Mutational analysis of an antibody Fv designed against zebrafish TBCCD1

The target is TBCC domain-containing protein 1 (tbccd1) of Danio rerio, represented by a sequence that may cover a single domain: PPGSRLVLMSQVCKQTLAKDSEKLNDVNIKLHRCSEAFIYLLSPLWSVTLDKCRNSTLVLGPVRTSVHIQSCENVRVVCVAGRLTIGGSFNCTIHSLTPTRPLLLPGNASLTLGPFHTQYPTLEDHMASAGLAVVPNLWNQPLLFGV

The starting binder is an antibody Fv with heavy and light variable domains: VH: QVQLVQSGAEVKKPGASVKVSCKASGYTFTRYAMNWMRQAPGQGLEWMGWISPIFGTTRYADKFQGRVTFTLDTSISTAYMELSRLRSDDTAVYYCARDYGFTWEFDYWGQGTLVTVSS VL: DVVMTQSPLSLPVTLGQPASISCRSSQSLVHSDGKTYLHWYLQKPGQSPQLLIYKVSNRDSGVPDRFSGSGSGTDFTLKISRVEAEDVGVYYCMQGTYYPYTFGQGTKLEIK

Co-folded model of the target and the binder:
């Protein structure tokens, strides 16, 4: 069933990890302590959490529910997501298409937000599959929470 | 039929820049990354980095960081490598090669471009 | 950086005889996805390199079955069961598991 599986990708270091398998469809992804990595997950996903990743680039297929970025440093993320939350992160760049206001929690510094501008052959099908076809993009309207 | 055709040989002075083109045909350009390698005369192969058409994402070998720039023009299926502040030890044949999926298998290579740096 | 060490660096072989080239990496080439990104290329005289074997043991399209690859972890071998004149050139192993991606020094195969 959608959203019932968790895939943990821990300590991917100095590698490029690319997945576009239908086995990742509607899976929850946790990326933990990845460093100096390029990670491409080009499937429609249920949720994604980045925790304690550094010096890495992530390119995600559409994420039905949420992308959470916490405690990351020098990370670039490209995503389409239902919701986007960022906390405790330094010198990170997020290019997104999201129909909700990005939520910025305490502890961030030197964040750059930008619009999603990416294409791959099955992107439109994946966006439809994730319920994110034809939605407004609120990337530039972040909501600050806390001090 | 997959083909990678590179620009012609170049002679440069130290301190100059060179830009090598690599025109692709016979495949969907936007589905493969382009890698750049070089080979100094009588020496082995050295990986310089790659560029992915999906986002223009680049990875440069640390040795070249700050001196090399990879770009793409997807409208003409062409990749470019520009190397600046040339030194005599940059004399080499420069190759483009496509990346077979995300496996870093270089299944087709350009013919090579000789760049000679001499004072 | 992962250092790739080939032996021998020069390999004179009589036509029709087998040849074997060793490649050793300074650390395991097993990727976090469980695959091993060790590849072999052949550069014939005056030509660009061409892919021969990918991911340890898989022959690229059009590569004769006299070529085979094997190994795991840090130790890899390319074998040619019967060397032919067209096999002359420099053979390189290459790892694509860890950046920066690195090549061995090359093994020059010659007919003696």
């Amino acid at each position: 069933p959608p959203g019932s599986r968790l895939v943990l990708m821990s300590q991917v270091c100095k590698q490029t990890l690319a997945k576009d398998s239908e086995k990742l469809n509607d899976v929850n992804i946790k990326l933990h302590r990845c460093s100096e990595a390029f990670i491409y997950l080009l499937s429609p996903l249920w949720s994604v959490t980045l925790d304690k990743c550094r010096n890495s680039t992530l390119v995600l297929g559409p994420v039905r529910t949420s992308v959470h970025i916490q405690s990351c440093e020098n990370v670039r993320v490209v995503c389409v997501a239902g919701r986007l939350t960022i906390g405790g992160s330094f010198n990170c760049t997020i290019h997104s298409l999201t129909p909700t206001r990005p939520l910025l929690l305490p502890g961030n510094a030197s964040l750059t937000l930008g619009p999603f501008h990416t294409q791959y052959p099955t992107l439109e099908d994946h966006m439809a599959s994730a319920g994110l076809a034809v939605v407004p993009n609120l990337w530039n309207q972040p909501l600050l929470f806390g001090v | 039929q997959v083909q990678l055709v590179q620009s012609g040989a170049e002679v440069k002075k130290p301190g100059a820049s060179v830009k090598v083109s690599c025109k692709a045909s016979g495949y969907t350009f936007t589905r493969y990354a382009m890698n750049w390698m070089r080979q100094a005369p009588g020496q082995g192969l050295e990986w310089m980095g790659w560029i992915s058409p999906i986002f223009g994402t680049t990875r440069y070998a640390d040795k070249f960081q700050g001196r090399v720039t990879f770009t793409l023009d997807t409208s003409i299926s062409t990749a470019y490598m520009e190397l600046s502040r040339l030194r005599s030890d940059d004399t080499a044949v420069y190759y483009c090669a496509r990346d077979y999926g995300f496996t870093w298998e270089f299944d087709y290579w350009g013919q090579g471009t000789l760049v000679t740096v001499s004072s | 950086d992962v250092v790739m060490t080939q032996s021998p660096l020069s390999l004179p072989v009589t036509l029709g005889q087998p040849a074997s080239i060793s490649c050793r990496s300074s650390q395991s080439l097993v990727h976090s996805d469980g695959k091993t990104y060790l590849h072999w290329y052949l550069q014939k005289p005056g030509q660009s390199p061409q892919l021969l074997i990918y991911k340890v043991s898989n022959r690229d399209s059009g590569v004769p079955d006299r070529f085979s690859g094997s190994g795991s972890g840090t130790d890899f071998t390319l074998k040619i069961s019967r060397v032919e004149a067209e096999d002359v050139g420099v053979y390189y192993c290459m790892q694509g598991t860890y950046y920066p991606y690195t090549f061995g020094q090359g093994t020059k195969l010659e007919i003696k």

Residues are numbered sequentially along each chain, not by an antibody convention. Binder residues are labelled heavy or light. Every effect described here is computed from the interface of a predicted structure, and none is measured.

The site is a set of strands and adjoining loops. The light chain meets the target segment from Lys14 to Leu17 through CDR-L1 and CDR-L3, combining packing with hydrogen bonds. Heavy CDR-H2 covers a largely hydrophobic surface around target Phe38, Tyr40 and Val59, with target Arg76 nearby. CDR-H3 reaches target Thr16, Ala18 and Tyr40, and CDR-H1 rests against target Pro121.

The first variant changes heavy arginine 31 to methionine, light histidine 31 to serine and light tyrosine 98 to leucine. For predicted binding, the combination is strongly detrimental. In the starting design, heavy Arg31 lies against target Pro121, light His31 contacts target Gln15 and Leu17 and hydrogen-bonds to the Thr16 backbone, and light Tyr98 covers target Lys14 and Gln15. Removing these rings plausibly loosens the light chain's hold, but the variant cannot be placed reliably on the target, and no single mutation can be blamed.

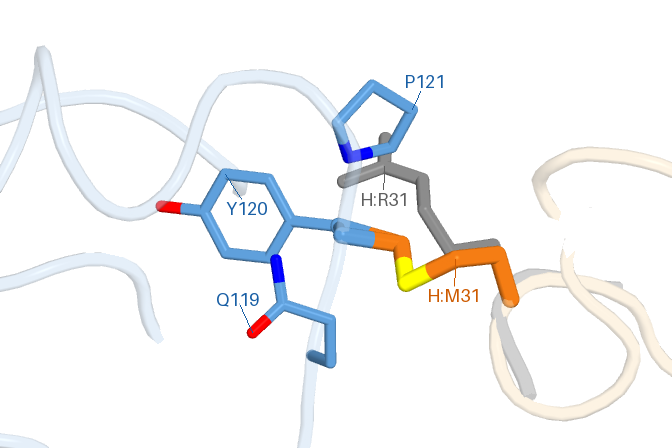
Heavy arginine 31 to methionine near target Gln119, Tyr120 and Pro121, with the old binder laid onto the new pose, the old side chain gray, the new one orange and the target blue. In every panel, a dashed line is a polar contact in that particular model; a bond that most other predictions lack is treated as absent in the text.

The next variant, also made from the starting design, changes light histidine 31 to glutamine, serine 32 to leucine and threonine 97 to histidine. It is expected to bind far less tightly. Leucine lacks the hydroxyl through which light Ser32 bonds to target Gln15, glutamine lacks the ring of light His31, and histidine adds bulk where light Thr97 only grazes target Lys14 and Gln15. No dependable pose emerges, so disruption of this polar patch remains an inference. The starting design stands.

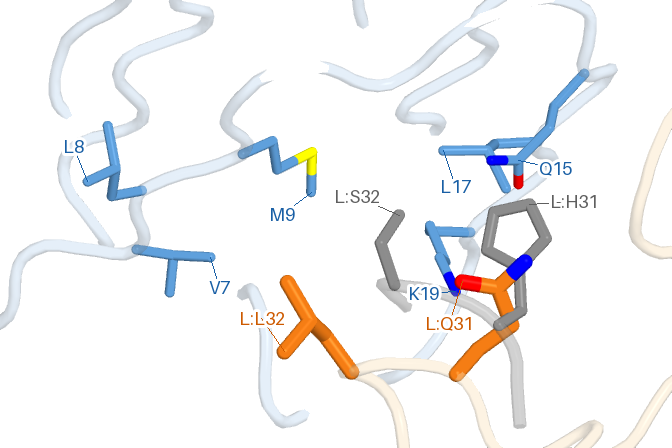
Light histidine 31 to glutamine and serine 32 to leucine, with the old binder laid onto the new pose and target residues including Gln15, Leu17 and Lys19.

Consider next heavy threonine 57 to valine, arginine 59 to lysine and threonine 103 to lysine. Together they are predicted to help binding, and this becomes the best design so far. In CDR-H2, heavy Val57 packs against target Phe38, which threonine only brushed, and heavy Lys59 keeps arginine's contact with that ring. Heavy Lys103, in CDR-H3, has no stable target contact, and heavy Arg31 leaves target Pro121. Better nonpolar cover of target Phe38 may contribute, although the mutations are not tested separately.

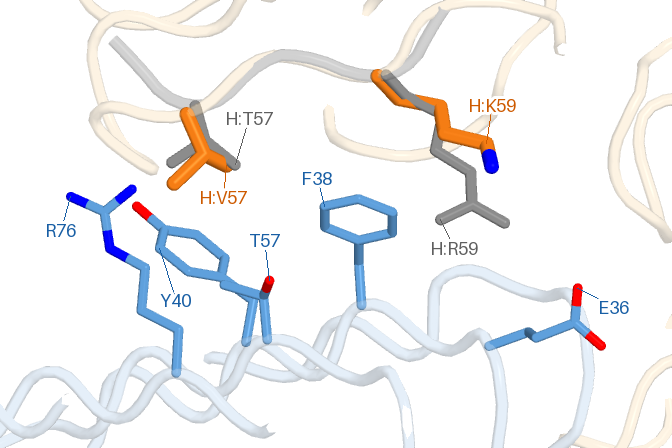
Heavy threonine 57 to valine and arginine 59 to lysine beside target Glu36, Phe38 and Tyr40.

On this background, a variant changes heavy proline 53 to serine, valine 57 to glutamate and lysine 59 to valine. For modelled binding, the set is roughly neutral, and it is not retained. Heavy Glu57 and Val59 both keep contact with target Phe38, and the glutamate adds a salt bridge to target Arg76. Heavy Ser53 stays off the target. Elsewhere, heavy Arg31 gains target Asp20 and Pro121, and heavy Trp50 shifts from target Phe38 to Tyr40. Heavy Phe102 loses its packing with target Tyr40, as does light Tyr99 with target Lys14, so gains and losses may cancel.

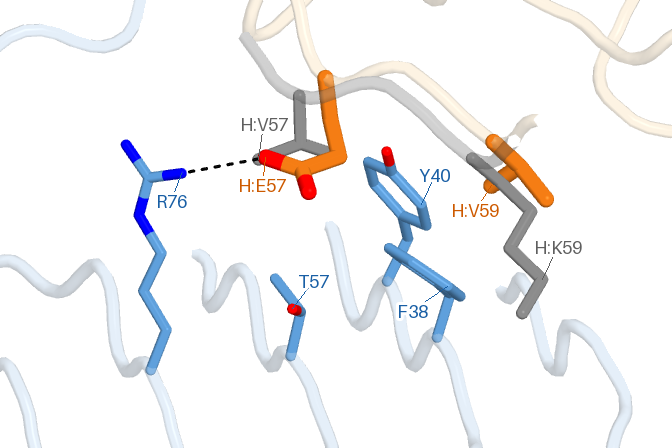
Heavy valine 57 to glutamate and lysine 59 to valine beside target Phe38, Tyr40 and Arg76.

Another variant changes heavy valine 57 back to threonine, threonine 58 to glutamate and phenylalanine 102 to tyrosine. It is expected to bind slightly more tightly and becomes the best design so far. Heavy Thr57 exchanges packing against target Phe38 for a hydrogen bond to Tyr40. Heavy Glu58 only skims target Phe38 and Arg76, though its charge may suit the arginine. Heavy Tyr102 keeps target Ala18 but loses Tyr40, while heavy Arg31 returns to target Pro121. The small gain belongs to the set as a whole.

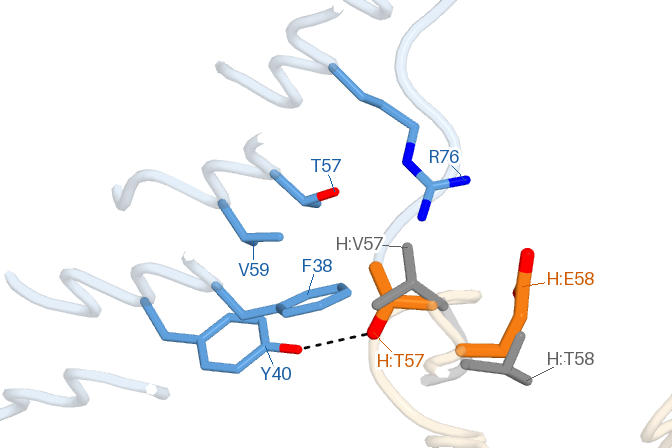
Heavy valine 57 to threonine and threonine 58 to glutamate beside target Phe38, Tyr40 and Arg76.

We turn to heavy arginine 31 to tyrosine with heavy tyrosine 102 to phenylalanine. The pair makes little difference to predicted binding and is not kept. Heavy Tyr31 rests on target Pro121 as arginine did, suggesting that this contact needs no charge. The ring at heavy 102 moves from target Ala18 to Tyr40. Heavy Ile54 gains a backbone hydrogen bond to target Gln119 and packing with Gln119 and Pro121, without evident net benefit.

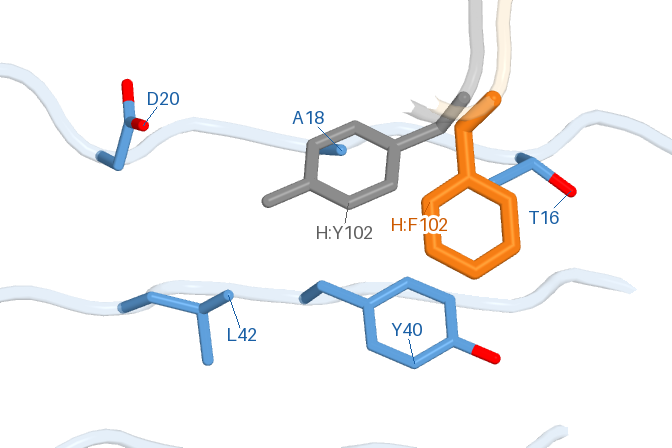
Heavy tyrosine 102 to phenylalanine among target Ala18, Tyr40 and Leu42.

The following variant pairs heavy alanine 33 to tyrosine with heavy tyrosine 102 to phenylalanine. For computed binding, this is detrimental, and it is set aside. Heavy Tyr33, in CDR-H1, forms a hydrogen bond to target Tyr40 where alanine had no lasting contact, and heavy Phe102 extends its packing from target Ala18 to Tyr40 and Leu42. These added contacts do not explain the loss. A large ring at heavy 33 may crowd the neighbouring loops.

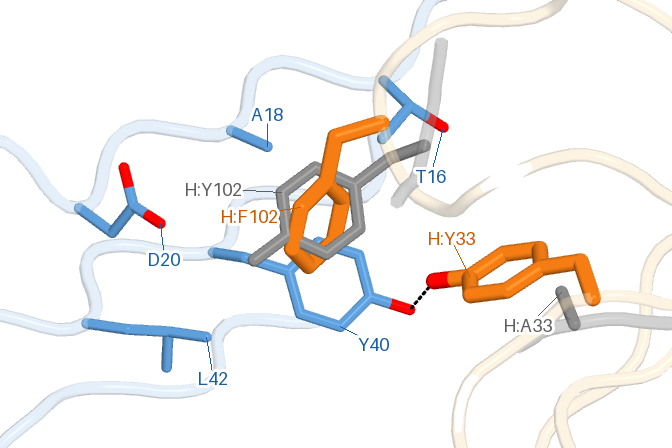
Heavy alanine 33 to tyrosine and tyrosine 102 to phenylalanine near target Ala18, Tyr40 and Leu42.

Changing heavy glycine 56 to aspartate, tyrosine 100 to tryptophan and tyrosine 102 to phenylalanine is expected to leave the Fv binding slightly more tightly. All three mutations are carried forward. Heavy Asp56, like the glycine before it, makes only glancing contact with target Arg76. Heavy position 100 remains off the target, and the contact of heavy 102 with target Ala18 becomes marginal. The contacts offer no clear cause, although attraction to the arginine or a change in CDR-H3 shape is possible.

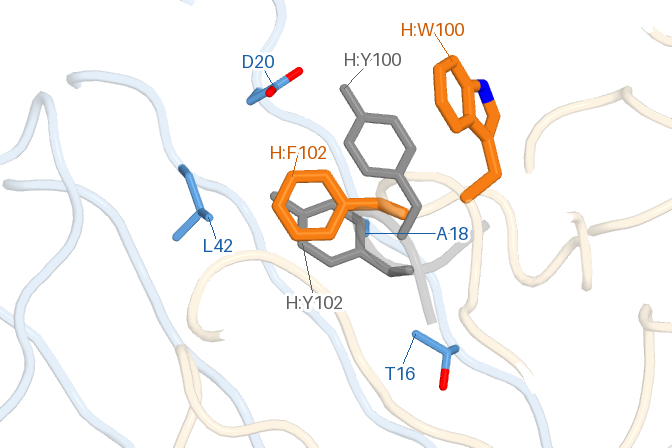
Heavy tyrosine 102 to phenylalanine and tyrosine 100 to tryptophan, with target Thr16, Ala18, Asp20 and Leu42.

Consider now heavy aspartate 56 to glycine, tryptophan 100 to tyrosine and glutamate 105 to tyrosine. They are predicted to hurt binding and are not adopted. Heavy position 56 still grazes target Arg76, and heavy positions 100 and 105 have no steady hold on the target before or after. The loss could reflect the two reversions or the removal of a CDR-H3 charge, but the contacts do not account for it.

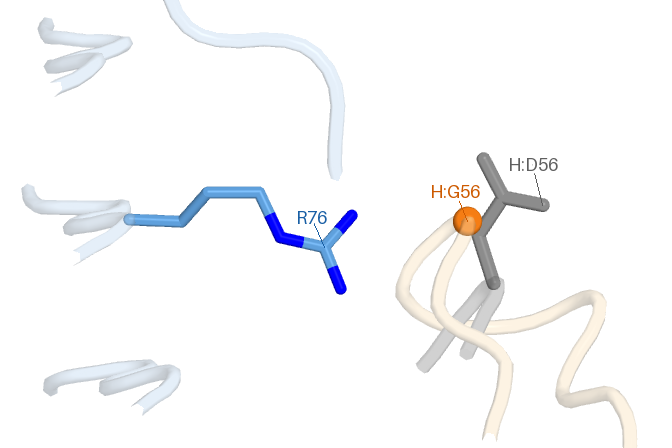
Heavy aspartate 56 to glycine beside target Arg76.

The same reversions, heavy aspartate 56 to glycine and tryptophan 100 to tyrosine, are next combined with light aspartate 33 to glutamate. For predicted binding, this is detrimental, and the best design so far is unchanged. The longer light Glu33 packs against target Leu17, which aspartate scarcely reached, and heavy Phe55 gains target Thr118. However, light Thr97 loses its backbone hydrogen bond to target Gln15. Since both variants with these reversions fare worse, heavy Asp56, Trp100 or both may be useful.

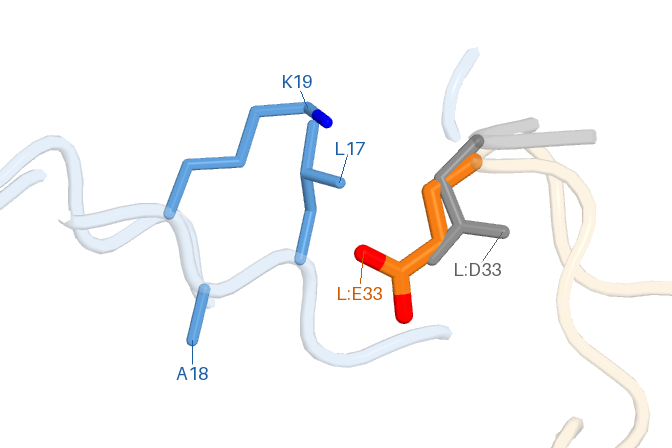
Light aspartate 33 to glutamate beside target Leu17, Ala18 and Lys19.

Changing heavy threonine 30 to serine and methionine 34 to isoleucine is expected to leave the Fv binding about as tightly as before. Neither CDR-H1 position holds a stable contact with the target in either form, which is consistent with tolerance of such conservative mutations. The pair is not retained.

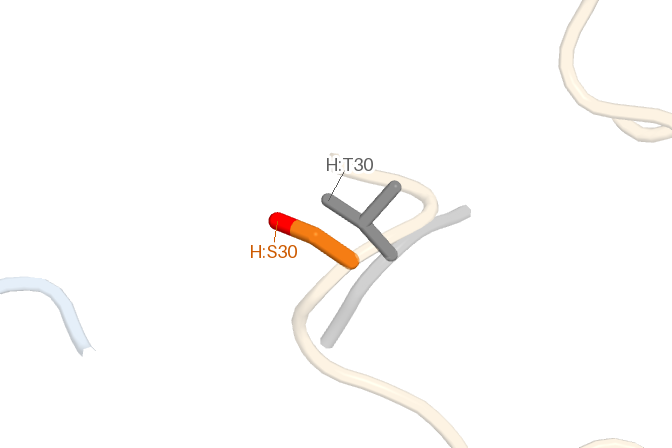
Heavy threonine 30 to serine, with no target residue close enough to be drawn.

We turn next to heavy alanine 33 to valine with heavy methionine 34 to isoleucine. The pair slightly helps modelled binding and gives the best design so far. Neither position engages the target before or after, so the effect is presumably indirect. Modest branched side chains may support CDR-H1 without the crowding suspected for heavy Tyr33, although valine is not tested alone.

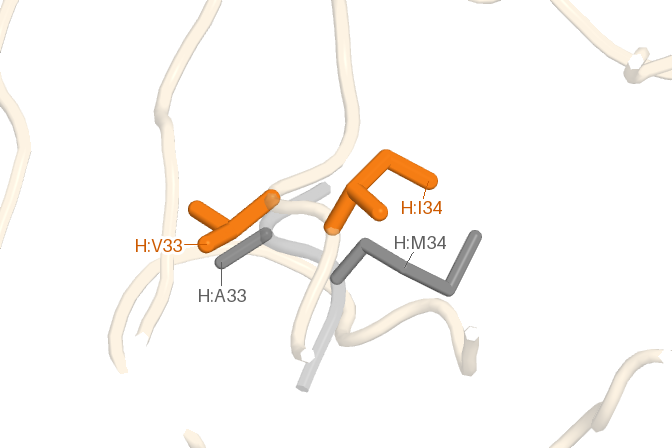
Heavy alanine 33 to valine and methionine 34 to isoleucine, with no target residue close enough to be drawn.

A further variant changes heavy tryptophan 50 to leucine and phenylalanine 55 to tyrosine. For computed binding, this is strongly detrimental, and it is discarded. Heavy Leu50 loses the contact that tryptophan made with target Phe38. Heavy Phe55 lay among target Tyr40, Leu42, Val59 and Tyr120, whereas tyrosine shifts to target Val59, Val78 and Thr118, hydrogen-bonding to Thr118 and, through its backbone, to Arg76. Heavy Asp56 loses its own backbone bond to that arginine, while heavy Ile54 and Thr57 settle against target Tyr40 and Phe38, respectively. The rearranged CDR-H2 apparently cannot make up for the original aromatic packing.

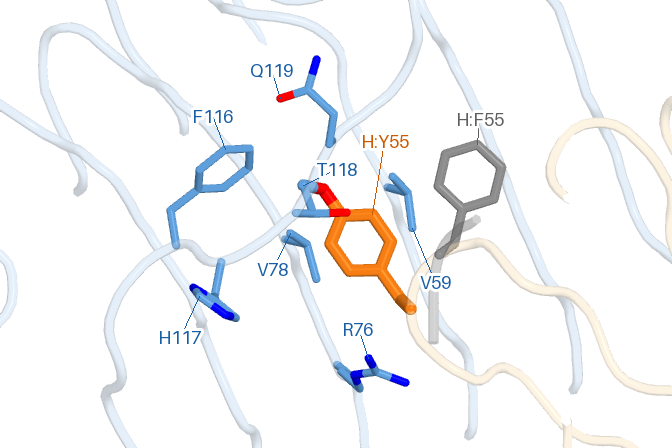
Heavy phenylalanine 55 to tyrosine among target Val59, Arg76, Val78 and Thr118.

Changing heavy phenylalanine 102 to methionine and light threonine 97 to histidine is expected to leave the Fv binding far less tightly, and neither mutation is kept. In the best design so far, heavy Phe102 contacts target Ala18, Tyr40 and Leu42, and the backbone of light Thr97 bonds to target Gln15. The variant has no trustworthy pose. Flexible methionine may replace the ring poorly, and light His97 appears in an earlier large loss, but neither mutation is isolated.

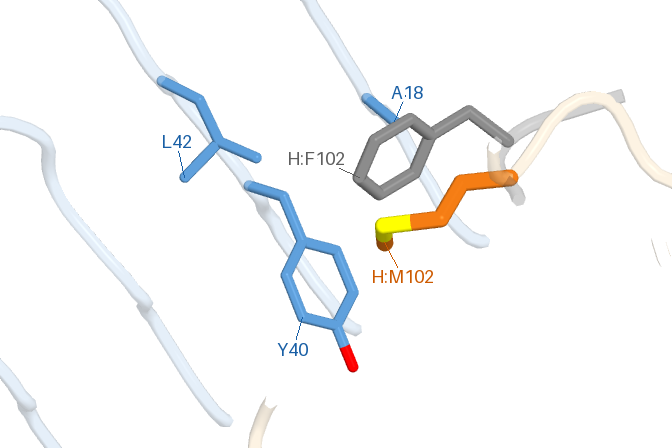
Heavy phenylalanine 102 to methionine beside target Ala18, Tyr40 and Leu42.

The best design overall differs from the start by heavy Val33, Ile34, Asp56, Glu58, Lys59, Trp100 and Lys103, with the light chain unchanged. Its predicted binding is far better than that of the starting design, and its interface is modelled with moderate confidence.

Its sequence is: VH: QVQLVQSGAEVKKPGASVKVSCKASGYTFTRYVINWMRQAPGQGLEWMGWISPIFDTEKYADKFQGRVTFTLDTSISTAYMELSRLRSDDTAVYYCARDWGFKWEFDYWGQGTLVTVSS VL: DVVMTQSPLSLPVTLGQPASISCRSSQSLVHSDGKTYLHWYLQKPGQSPQLLIYKVSNRDSGVPDRFSGSGSGTDFTLKISRVEAEDVGVYYCMQGTYYPYTFGQGTKLEIK

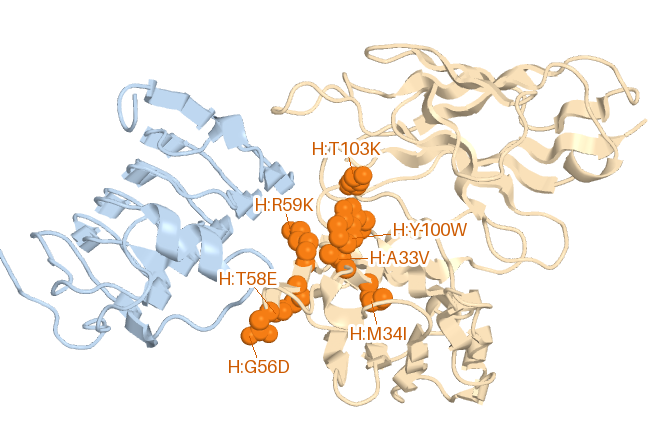
The whole final complex, with the target pale blue, the binder pale orange and side chains that differ from the start as orange spheres.

Against this target, the predictions favor a binder that combines aromatic packing with a closely fitted polar patch. Heavy Trp50, Phe55 and Phe102 supply rings for the hydrophobic surface around target Phe38, Tyr40 and Leu42, with tyrosine also tolerated at heavy 102. Heavy Thr57 offers a hydroxyl to target Tyr40, heavy Lys59 lies along target Phe38, and heavy Trp104 covers target Thr16. Light His31, Ser32, Thr97, Tyr98 and Tyr99 hold target Lys14 to Thr16 through rings and hydrogen bonds, several involving backbone atoms.

The favored changes lie around this core and come in combinations: acidic residues near target Arg76, modest branched residues at heavy 33 and 34, and CDR-H3 mutations away from direct contact. The predictions disfavor variants that replace the central aromatics with aliphatic side chains, rework the light chain around target Gln15, or place a large ring at heavy 33. An added hydrogen bond or salt bridge does not by itself ensure better predicted binding.